Nanobody design against an Escherichia MafI family immunity protein

The binder, a nanobody, covers a mostly helical surface of a MafI family immunity protein from Escherichia, where exposed aromatic and aliphatic side chains lie among polar and acidic ones.

Target sequence: MMTTATGIELKEFGENFHDRLSEDELNYALSYIDFGEEPLAFEILCDYICENDLVITKSEYEHLCSF

Starting nanobody: QVQLVESGGGPVEAGGSLRLSCAASGRTDSTDLMAWFRQAPGKEREFLSVLMWDHGPTSIADSVKGRFTMSRDPAKITVYLQMNGLKPEDTAVYYCAAGKPNYYGSSYSESQYDDWGQGTQVTVSS

Computed backbone of the complex, before any changes:
């Protein structure tokens, strides 16, 4: 079994939020990648960004749209 | 600390099936991930499958995909490993493990798991 290229990219993207989201939030969302649930991991991460009213950069926004 | 108790192992003929169970008790807030591993004589412990308790998605090792299936009982903290089409090379001690996700690591690695059962022996005869 292998983490997909999309899964690797999503993990790296999520890691940029380590000082804006809790470790528990990141661990939960990103762990779904190991289950082939990259769309769910992405959705949960987006929910957390919204729920925590995070300010994101233009680059981060564009990256989110590319998933 | 969570206590894990495996059951359902035993002798079985090649081509047969077994269903292993792992019941968790104690502090179950650390069972977000539950996994099955096995260790055959003279070999390293091998990852088989993992379940994320929330919503219950599973991932399973390629070596057993199509033959082994992991599931859970949502009414109690119990996971199962259904093993079909058993072969002599499946002979091993099967371990249940529990842990919490860590995005720096891999859910496929035994280092992700803090709590382990004592193991249940599966012996497949030809």
């Amino acid at each position: 079994m292998m983490t997909t290229a999309t899964g690797i990219e999503l993990k790296e993207f999520g890691e940029n939020f380590h000082d804006r989201l809790s470790e528990d939030e990141l661990n939960y969302a990103l762990s779904y990648i190991d289950f082939g649930e990259e769309p769910l991991a992405f959705e949960i991460l987006c929910d957390y960004i919204c729920e925590n009213d995070l300010v994101i950069t233009k680059s981060e926004y564009e990256h989110l749209c590319s998933f | 600390q969570v206590q894990l108790v495996e059951s359902g192992g035993g002798p079985v003929e090649a081509g047969g099936s077994l269903r292993l169970s792992c019941a968790a008790s104690g502090r179950t807030d650390s069972t977000d991930l539950m996994a099955w591993f096995r260790q055959a004589p003279g070999k390293e412990r091998e990852f088989l499958s993992v379940l994320m308790w929330d919503h219950g998605p599973t991932s399973i090792a390629d070596s057993v995909k199509g033959r082994f299936t992991m599931s859970r009982d949502p009414a109690k903290i119990t996971v199962y490993l259904q093993m079909n089409g058993l072969k002599p090379e499946d002979t091993a001690v099967y371990y249940c493990a529990a842990g919490k996700p860590n995005y720096y690591g891999s859910s496929y690695s035994e280092s992700q798991y803090d709590d382990w059962g004592q193991g249940t022996q599966v012996t497949v005869s030809s």

Residues are numbered sequentially along each chain, without an antibody numbering scheme. At the start, the binder's CDR2 lies over target Tyr28, Tyr32 and Phe35, while CDR3 reaches target Glu15, Leu26, Asn27, Leu30 and Asp34. All structures and effects on binding come from computational prediction, not measurement. Every change is made in the binder, and each design is compared with the parent sequence, the best one so far.

1. What follows from changing leucine 33 to glutamine in CDR1, with tyrosine 103 to valine and tyrosine 104 to alanine in CDR3? Result: The design is predicted to bind more weakly and is dropped. Leu33 had rested on target Phe35, and Tyr103 on target Glu15, Leu26, Asn27 and Leu30, while Tyr104 only grazed target Glu23. No reliable pose emerges. Lost nonpolar contact is a plausible cause, but the changes cannot be separated.

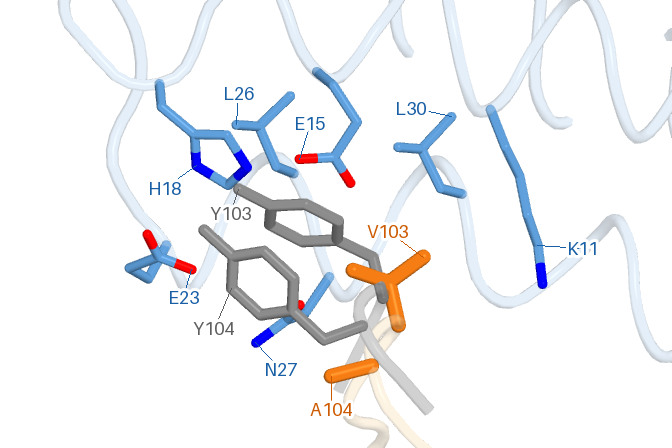
Tyrosine 103 to valine and tyrosine 104 to alanine near target Glu15, Glu23, Leu26, Asn27 and Leu30, with old side chains gray, new ones orange and target residues blue. In every panel, a dashed line is a polar contact in that particular model; only those that persist from model to model count as bonds in the text.

2. How does CDR2 respond to aspartate 54 to alanine and threonine 58 to glycine? Result: A predicted loss leaves the parent sequence in place. Asp54 had hydrogen-bonded to target Tyr28 and, through a backbone bond, Tyr32; Thr58 hardly reached target Phe35. Alanine has no polar side chain and glycine may loosen the loop, but the pose is too uncertain to test either idea.

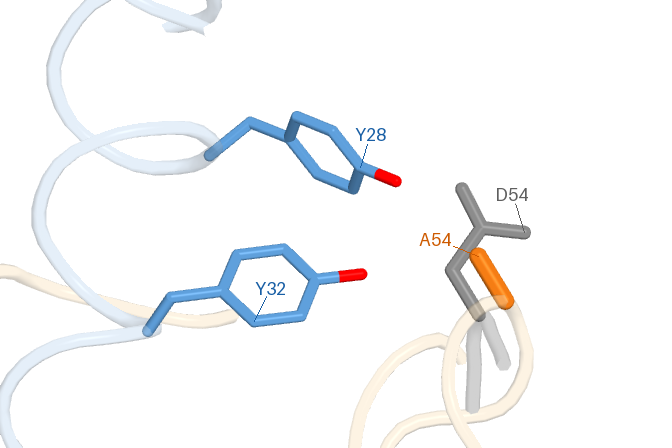
Aspartate 54 to alanine beside target Tyr28 and Tyr32.

3. What about aspartate 54 to proline with tyrosine 104 to threonine? Result: Predicted binding is about the same, and neither change is kept. Neither new residue holds a consistent target contact, so the bonds from Asp54 to target Tyr28 and Tyr32 appear dispensable here. Their loss alone is therefore an unlikely explanation for design 2.

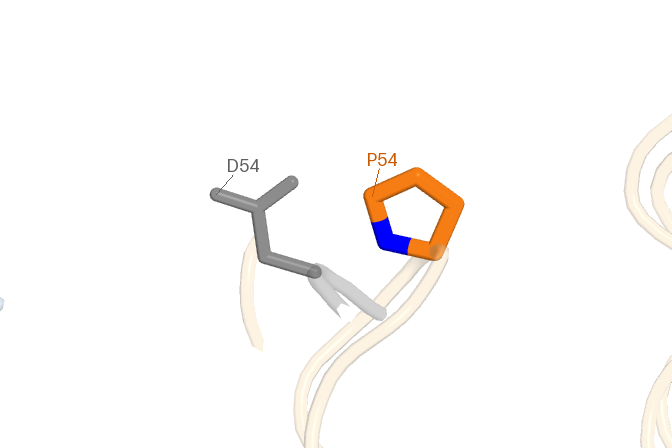
Aspartate 54 to proline, with the old binder laid onto the new pose and no target residue close enough to draw.

4. What happens with proline 57 to valine in CDR2 and tyrosine 104 to arginine in CDR3? Result: The pair is predicted to improve binding and enters the parent sequence. Val57 keeps proline's contacts with target Tyr32 and Phe35 and adds Glu37. Arg104 turns a marginal contact into salt bridges with target Glu15 and Glu23. Binder His55 also settles against target Tyr32 and Leu40, while Pro101 leaves target Ser31. Charge pairing probably helps, though neither change is tested alone.

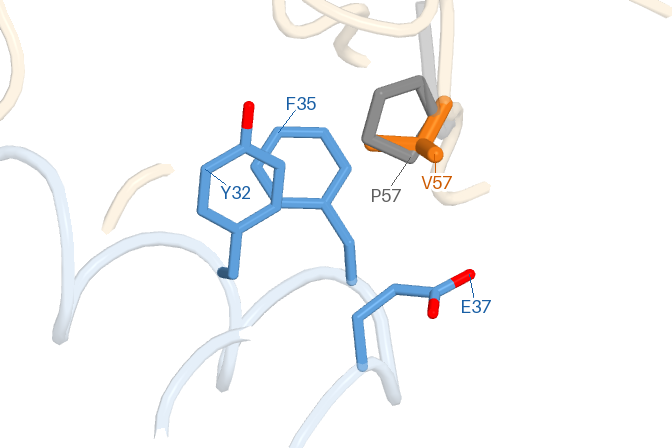
Proline 57 to valine beside target Tyr32, Phe35 and Glu37.

5. What is the effect of leucine 51 to arginine in CDR2 and serine 106 to glycine in CDR3? Result: The design is predicted to bind much more weakly and is discarded. Leu51 only brushed target Phe35, and Ser106 target Asp34, yet the variant cannot be placed with confidence. Such faint contacts do not explain the loss; disturbed loop shape might.

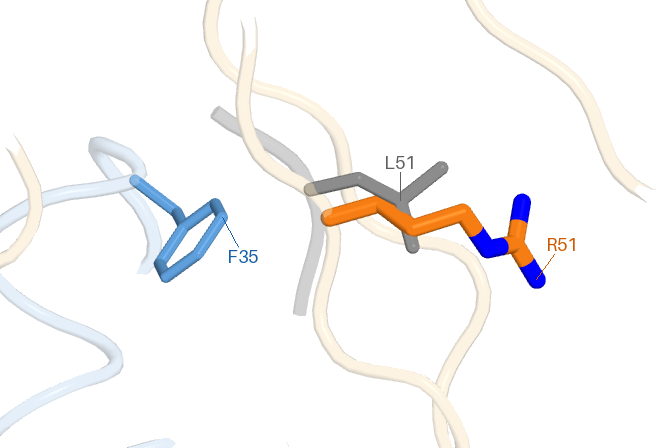
Leucine 51 to arginine near target Phe35.

6. How does tyrosine 108 to tryptophan, in CDR3, fare alone? Result: It brings a predicted gain and is carried forward. Both rings lie against target Met1 and Asp34, but tryptophan gives up tyrosine's hydrogen bond to the Asp34 backbone. A broader ring surface seems to be worth more here than that bond.

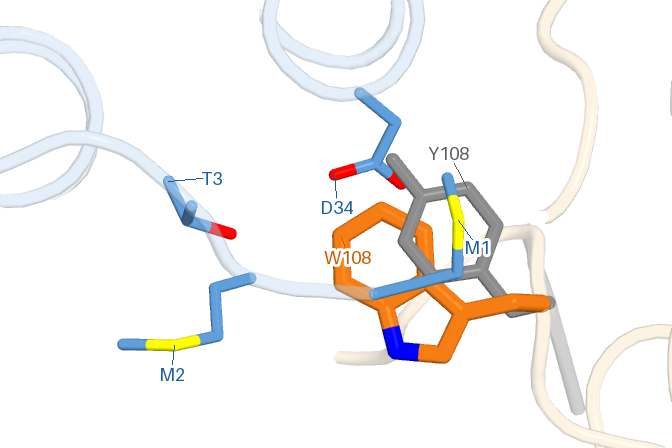
Tyrosine 108 to tryptophan beside target Met1, Met2, Thr3 and Asp34.

7. And serine 107 to valine, next door? Result: Predicted binding is essentially unchanged, so serine stays. Valine preserves the backbone hydrogen bond to target Asp34, loses the bond made by serine's hydroxyl, and gains contact with target Phe35. The polar loss and nonpolar gain may cancel.

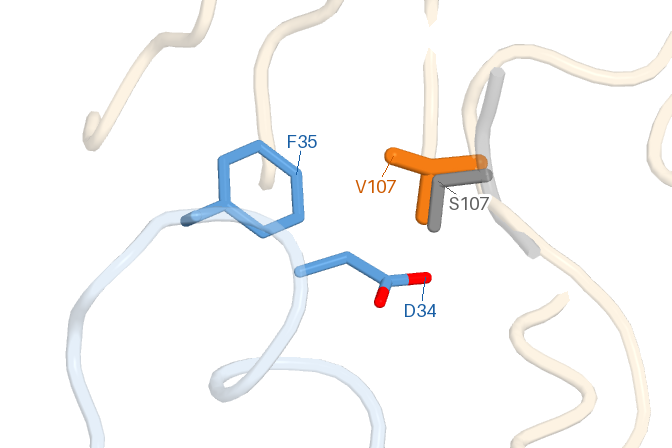
Serine 107 to valine beside target Asp34 and Phe35.

8. What comes of threonine 58 to tryptophan with tryptophan 108 to isoleucine? Result: A large predicted loss rules the pair out. Position 58 remains at the fringe of target Phe35. Ile108 scarcely reaches target Met1 and no longer meets Asp34, and binder Ser107 loses its hydrogen bonds to that aspartate. Binder Met52 shifts from target Ser31 to Tyr28. The large ring at 108 may brace this stretch of CDR3, although Trp58 could share the blame.

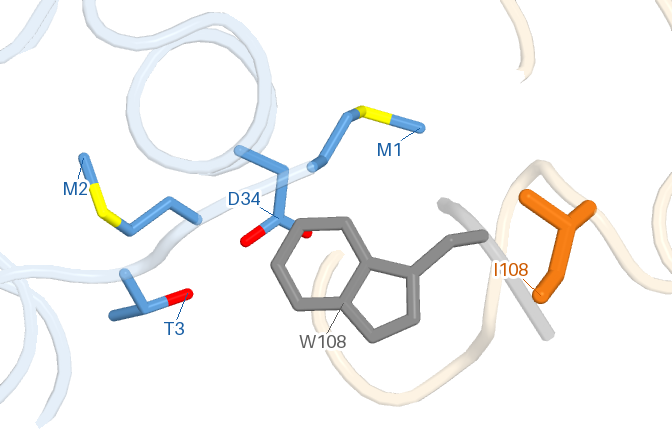
Tryptophan 108 to isoleucine near target Met1, Met2, Thr3 and Asp34.

9. How do aspartate 54 to valine and tyrosine 103 to leucine compare with the parent sequence? Result: They are computed to be strongly unfavorable and are not kept. Asp54 had bonded to target Tyr28. Tyr103 had covered target Glu15, Leu26, Asn27 and Leu30, with backbone hydrogen bonds to Lys11 and Asn27. No dependable pose remains. Since design 3 tolerates losing Asp54, the missing ring is the likelier cause.

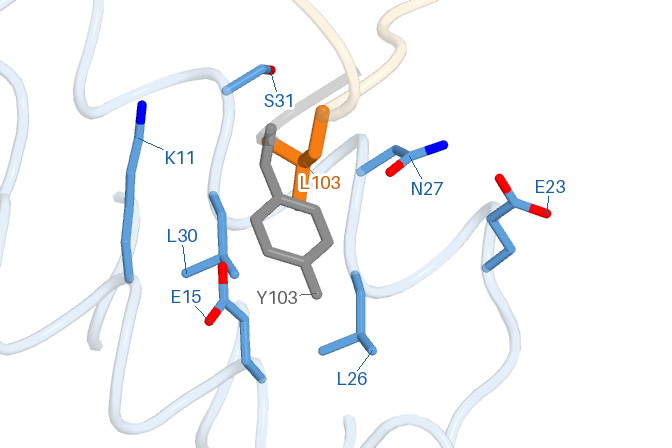
Tyrosine 103 to leucine among target Lys11, Glu15, Leu26, Asn27 and Leu30.

10. What if tyrosine 103 to leucine comes with leucine 51 to tyrosine and tryptophan 108 to phenylalanine? Result: This is predicted to impair binding severely, and the parent sequence stands. The model finds no convincing placement. Leu51 had little target contact, but the other changes shrink the side chains covering target Leu26 and Leu30 and target Met1 and Asp34. Any of the three could contribute.

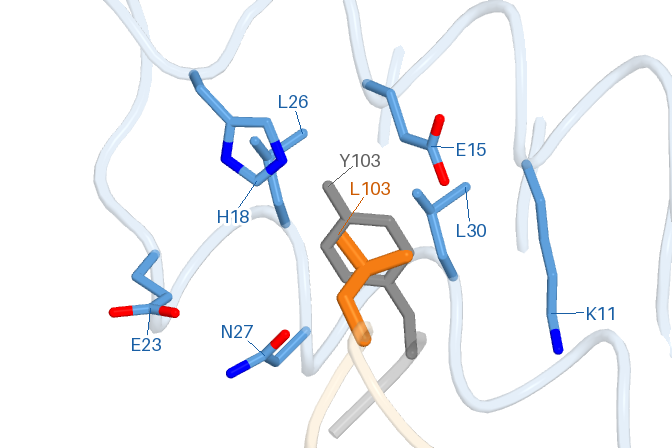
Tyrosine 103 to leucine near target Lys11, Glu15, His18, Leu26, Asn27 and Leu30.

11. What do leucine 33 to arginine in CDR1 and serine 59 to lysine in CDR2 do? Result: The design is predicted to bind more weakly and is set aside. Both original residues touched target Phe35. Lys59 still does, but Arg33 finds no stable partner, and binder Met52 trades target Ser31 for Tyr28. As in design 1, replacing Leu33 with a polar residue may leave the ring less well covered.

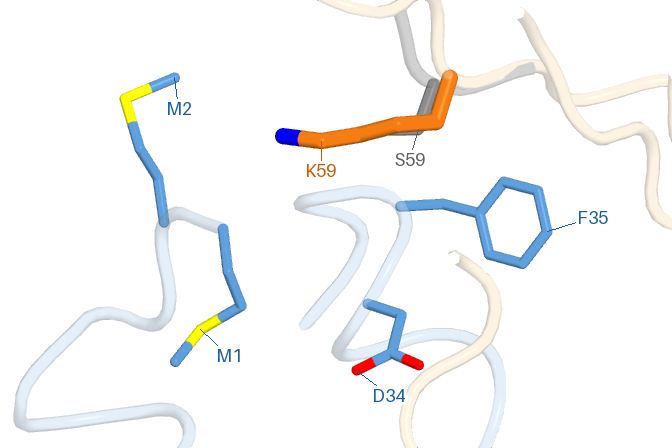
Serine 59 to lysine near target Met1, Met2, Asp34 and Phe35.

12. What is the outcome of methionine 52 to isoleucine with tryptophan 108 to aspartate? Result: The predicted loss is large, and both changes are dropped. Met52 had spanned target Ser31, Tyr32 and Phe35, which a shorter, branched chain may not manage. Aspartate at 108 removes the ring and could repel target Asp34. With no trustworthy pose, both explanations are tentative.

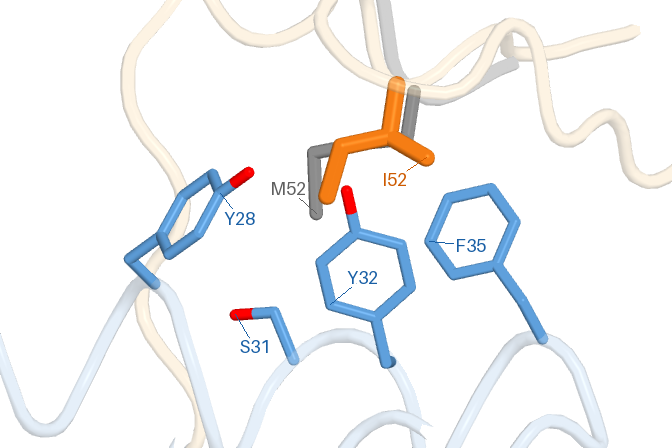
Methionine 52 to isoleucine beside target Tyr28, Ser31, Tyr32 and Phe35.

13. What follows from histidine 55 to serine in CDR2 and tyrosine 103 to phenylalanine? Result: The design is predicted to bind more tightly and becomes the parent sequence. Ser55 retains histidine's hydrogen bond to target Tyr32 but lets go of Leu40. Phe103 keeps tyrosine's contacts and also presses against target Lys11, while binder Met52 gains target Tyr28. The site seems to suit a ring without a hydroxyl, though Ser55 may contribute.

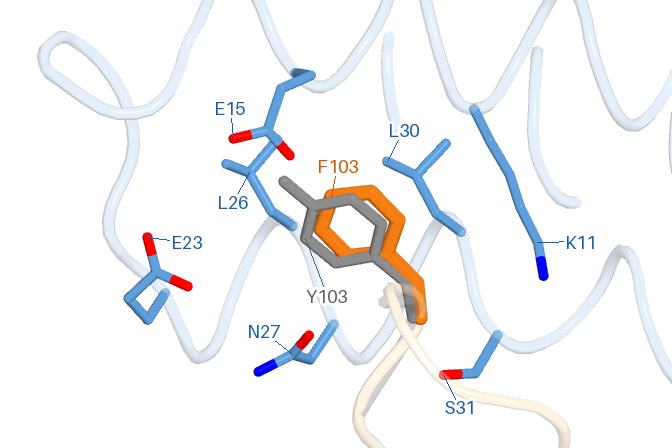
Tyrosine 103 to phenylalanine among target Lys11, Glu15, Leu26, Asn27 and Leu30.

14. How does aspartate 54 to serine fare with glycine 105 to isoleucine and serine 107 to valine? Result: The combination is computed to be favorable, and all three changes are kept. Ser54 still hydrogen-bonds to target Tyr28, with less packing, and Ile105 only skims target Asp34. Val107 again swaps a side-chain bond to Asp34 for contact with target Phe35, which binder Val57 now leaves. Valine alone was neutral, so the other changes probably matter. Removing a negative charge near an acidic target or stiffening CDR3 might help, but the contacts do not settle it.

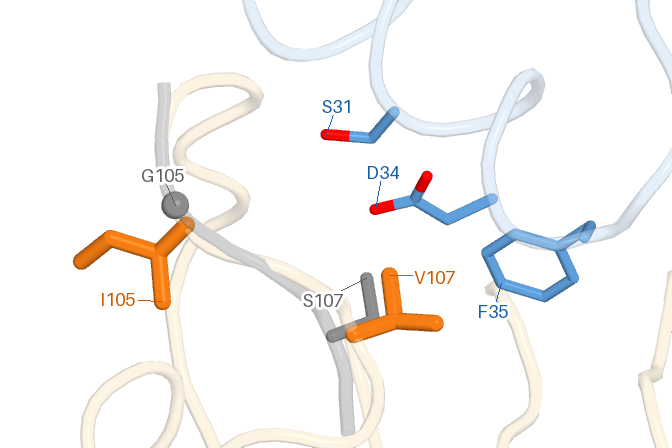
Serine 107 to valine and glycine 105 to isoleucine near target Ser31, Asp34 and Phe35.

15. What happens with phenylalanine 103 to tyrosine and serine 106 to isoleucine? Result: Binding is predicted to be far weaker, so neither is adopted. Phe103 had been nestled between target Lys11, Glu15, Leu26, Asn27 and Leu30, while Ser106 lay just within reach of target Asp34. The new pose is unreliable. Earlier parent sequences accommodate Tyr103, so crowding by Ile106 is also a suspect.

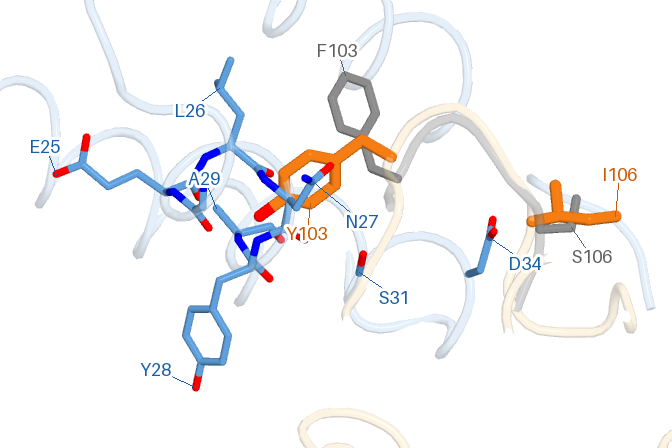
Phenylalanine 103 to tyrosine and serine 106 to isoleucine, laid onto the earlier design's pose near target Leu26, Asn27, Tyr28, Ser31 and Asp34.

16. What if phenylalanine 103 to tyrosine is paired with valine 57 to proline? Result: These reversions are predicted to impair binding greatly and are rejected. Tyr103 hydrogen-bonds to target Glu15 but no longer packs against it or Lys11. Pro57 touches target Phe35 instead of Tyr32 and Glu37. Binder Met52 and Ser54 lose target Tyr28, and Val107 loses target Phe35. The added hydrogen bond apparently cannot offset this wider rearrangement.

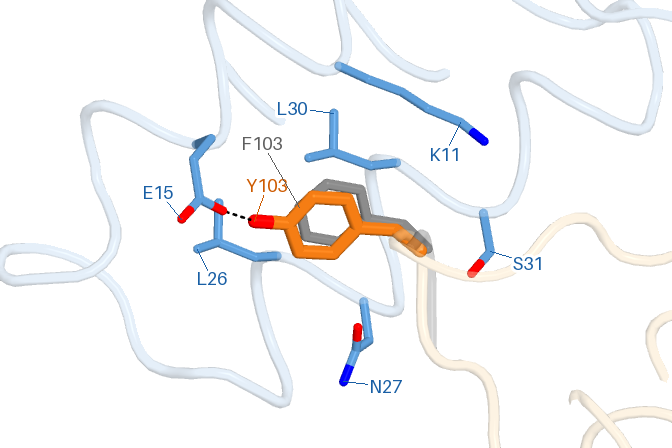
Phenylalanine 103 to tyrosine among target Lys11, Glu15, Leu26, Asn27 and Leu30.

17. What is the effect of phenylalanine 103 to leucine with arginine 104 to glutamine? Result: There is a large predicted loss, and the parent sequence is retained. Leu103 reaches only target Asn27 and Leu30, without the backbone hydrogen bonds. Neutral Gln104 loses the salt bridges to target Glu15 and Glu23, and binder Val107 slips off target Phe35. Reduced packing and lost charge pairing probably both contribute.

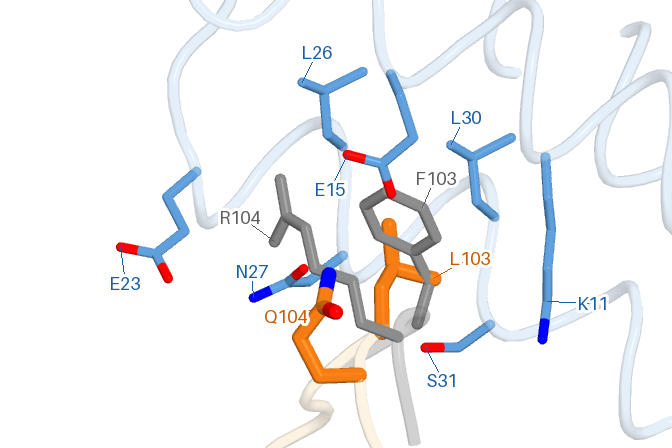
Phenylalanine 103 to leucine and arginine 104 to glutamine near target Lys11, Glu15, Glu23, Asn27 and Leu30.

Design 14 is the best overall, with a confidently modelled interface, and is predicted to bind much more tightly than the starting nanobody. It carries Ser54, Ser55, Val57, Phe103, Arg104, Ile105, Val107 and Trp108.

Final nanobody: QVQLVESGGGPVEAGGSLRLSCAASGRTDSTDLMAWFRQAPGKEREFLSVLMWSSGVTSIADSVKGRFTMSRDPAKITVYLQMNGLKPEDTAVYYCAAGKPNFRISVWSESQYDDWGQGTQVTVSS

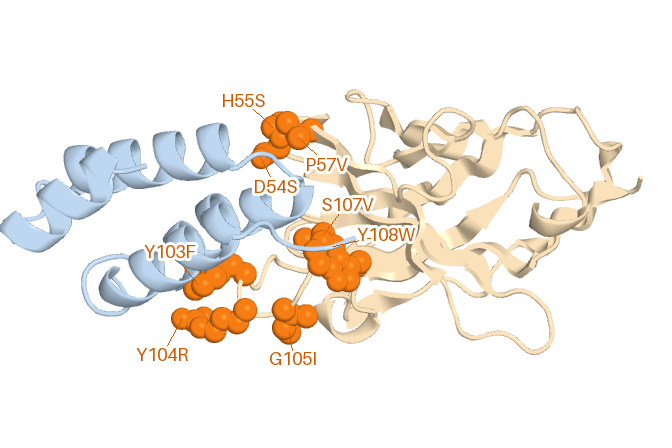
The final complex, with the target pale blue, the binder pale orange and side chains that differ from the start shown as orange spheres.

In CDR3, the predictions favor an aromatic ring at 103, preferably phenylalanine, against target Lys11, Glu15, Leu26, Asn27 and Leu30, and arginine at 104 between target Glu15 and Glu23. They favor tryptophan at 108, which in the final model covers target Met1, Met2, Thr3 and Asp34 and is the only gain isolated by a single change. Position 107 accepts serine or valine, both keeping a backbone bond to target Asp34.

Around target Tyr28, Tyr32 and Phe35, the predictions favor nonpolar cover from binder Leu33, Met52 and Val57, with small hydrogen-bonding residues at 54 and 55. They disfavor aliphatic side chains at 103, smaller or acidic ones at 108, polar ones at 33, and the replacements tried at 51, 58 and 106, although each of these cautions rests on designs with several changes.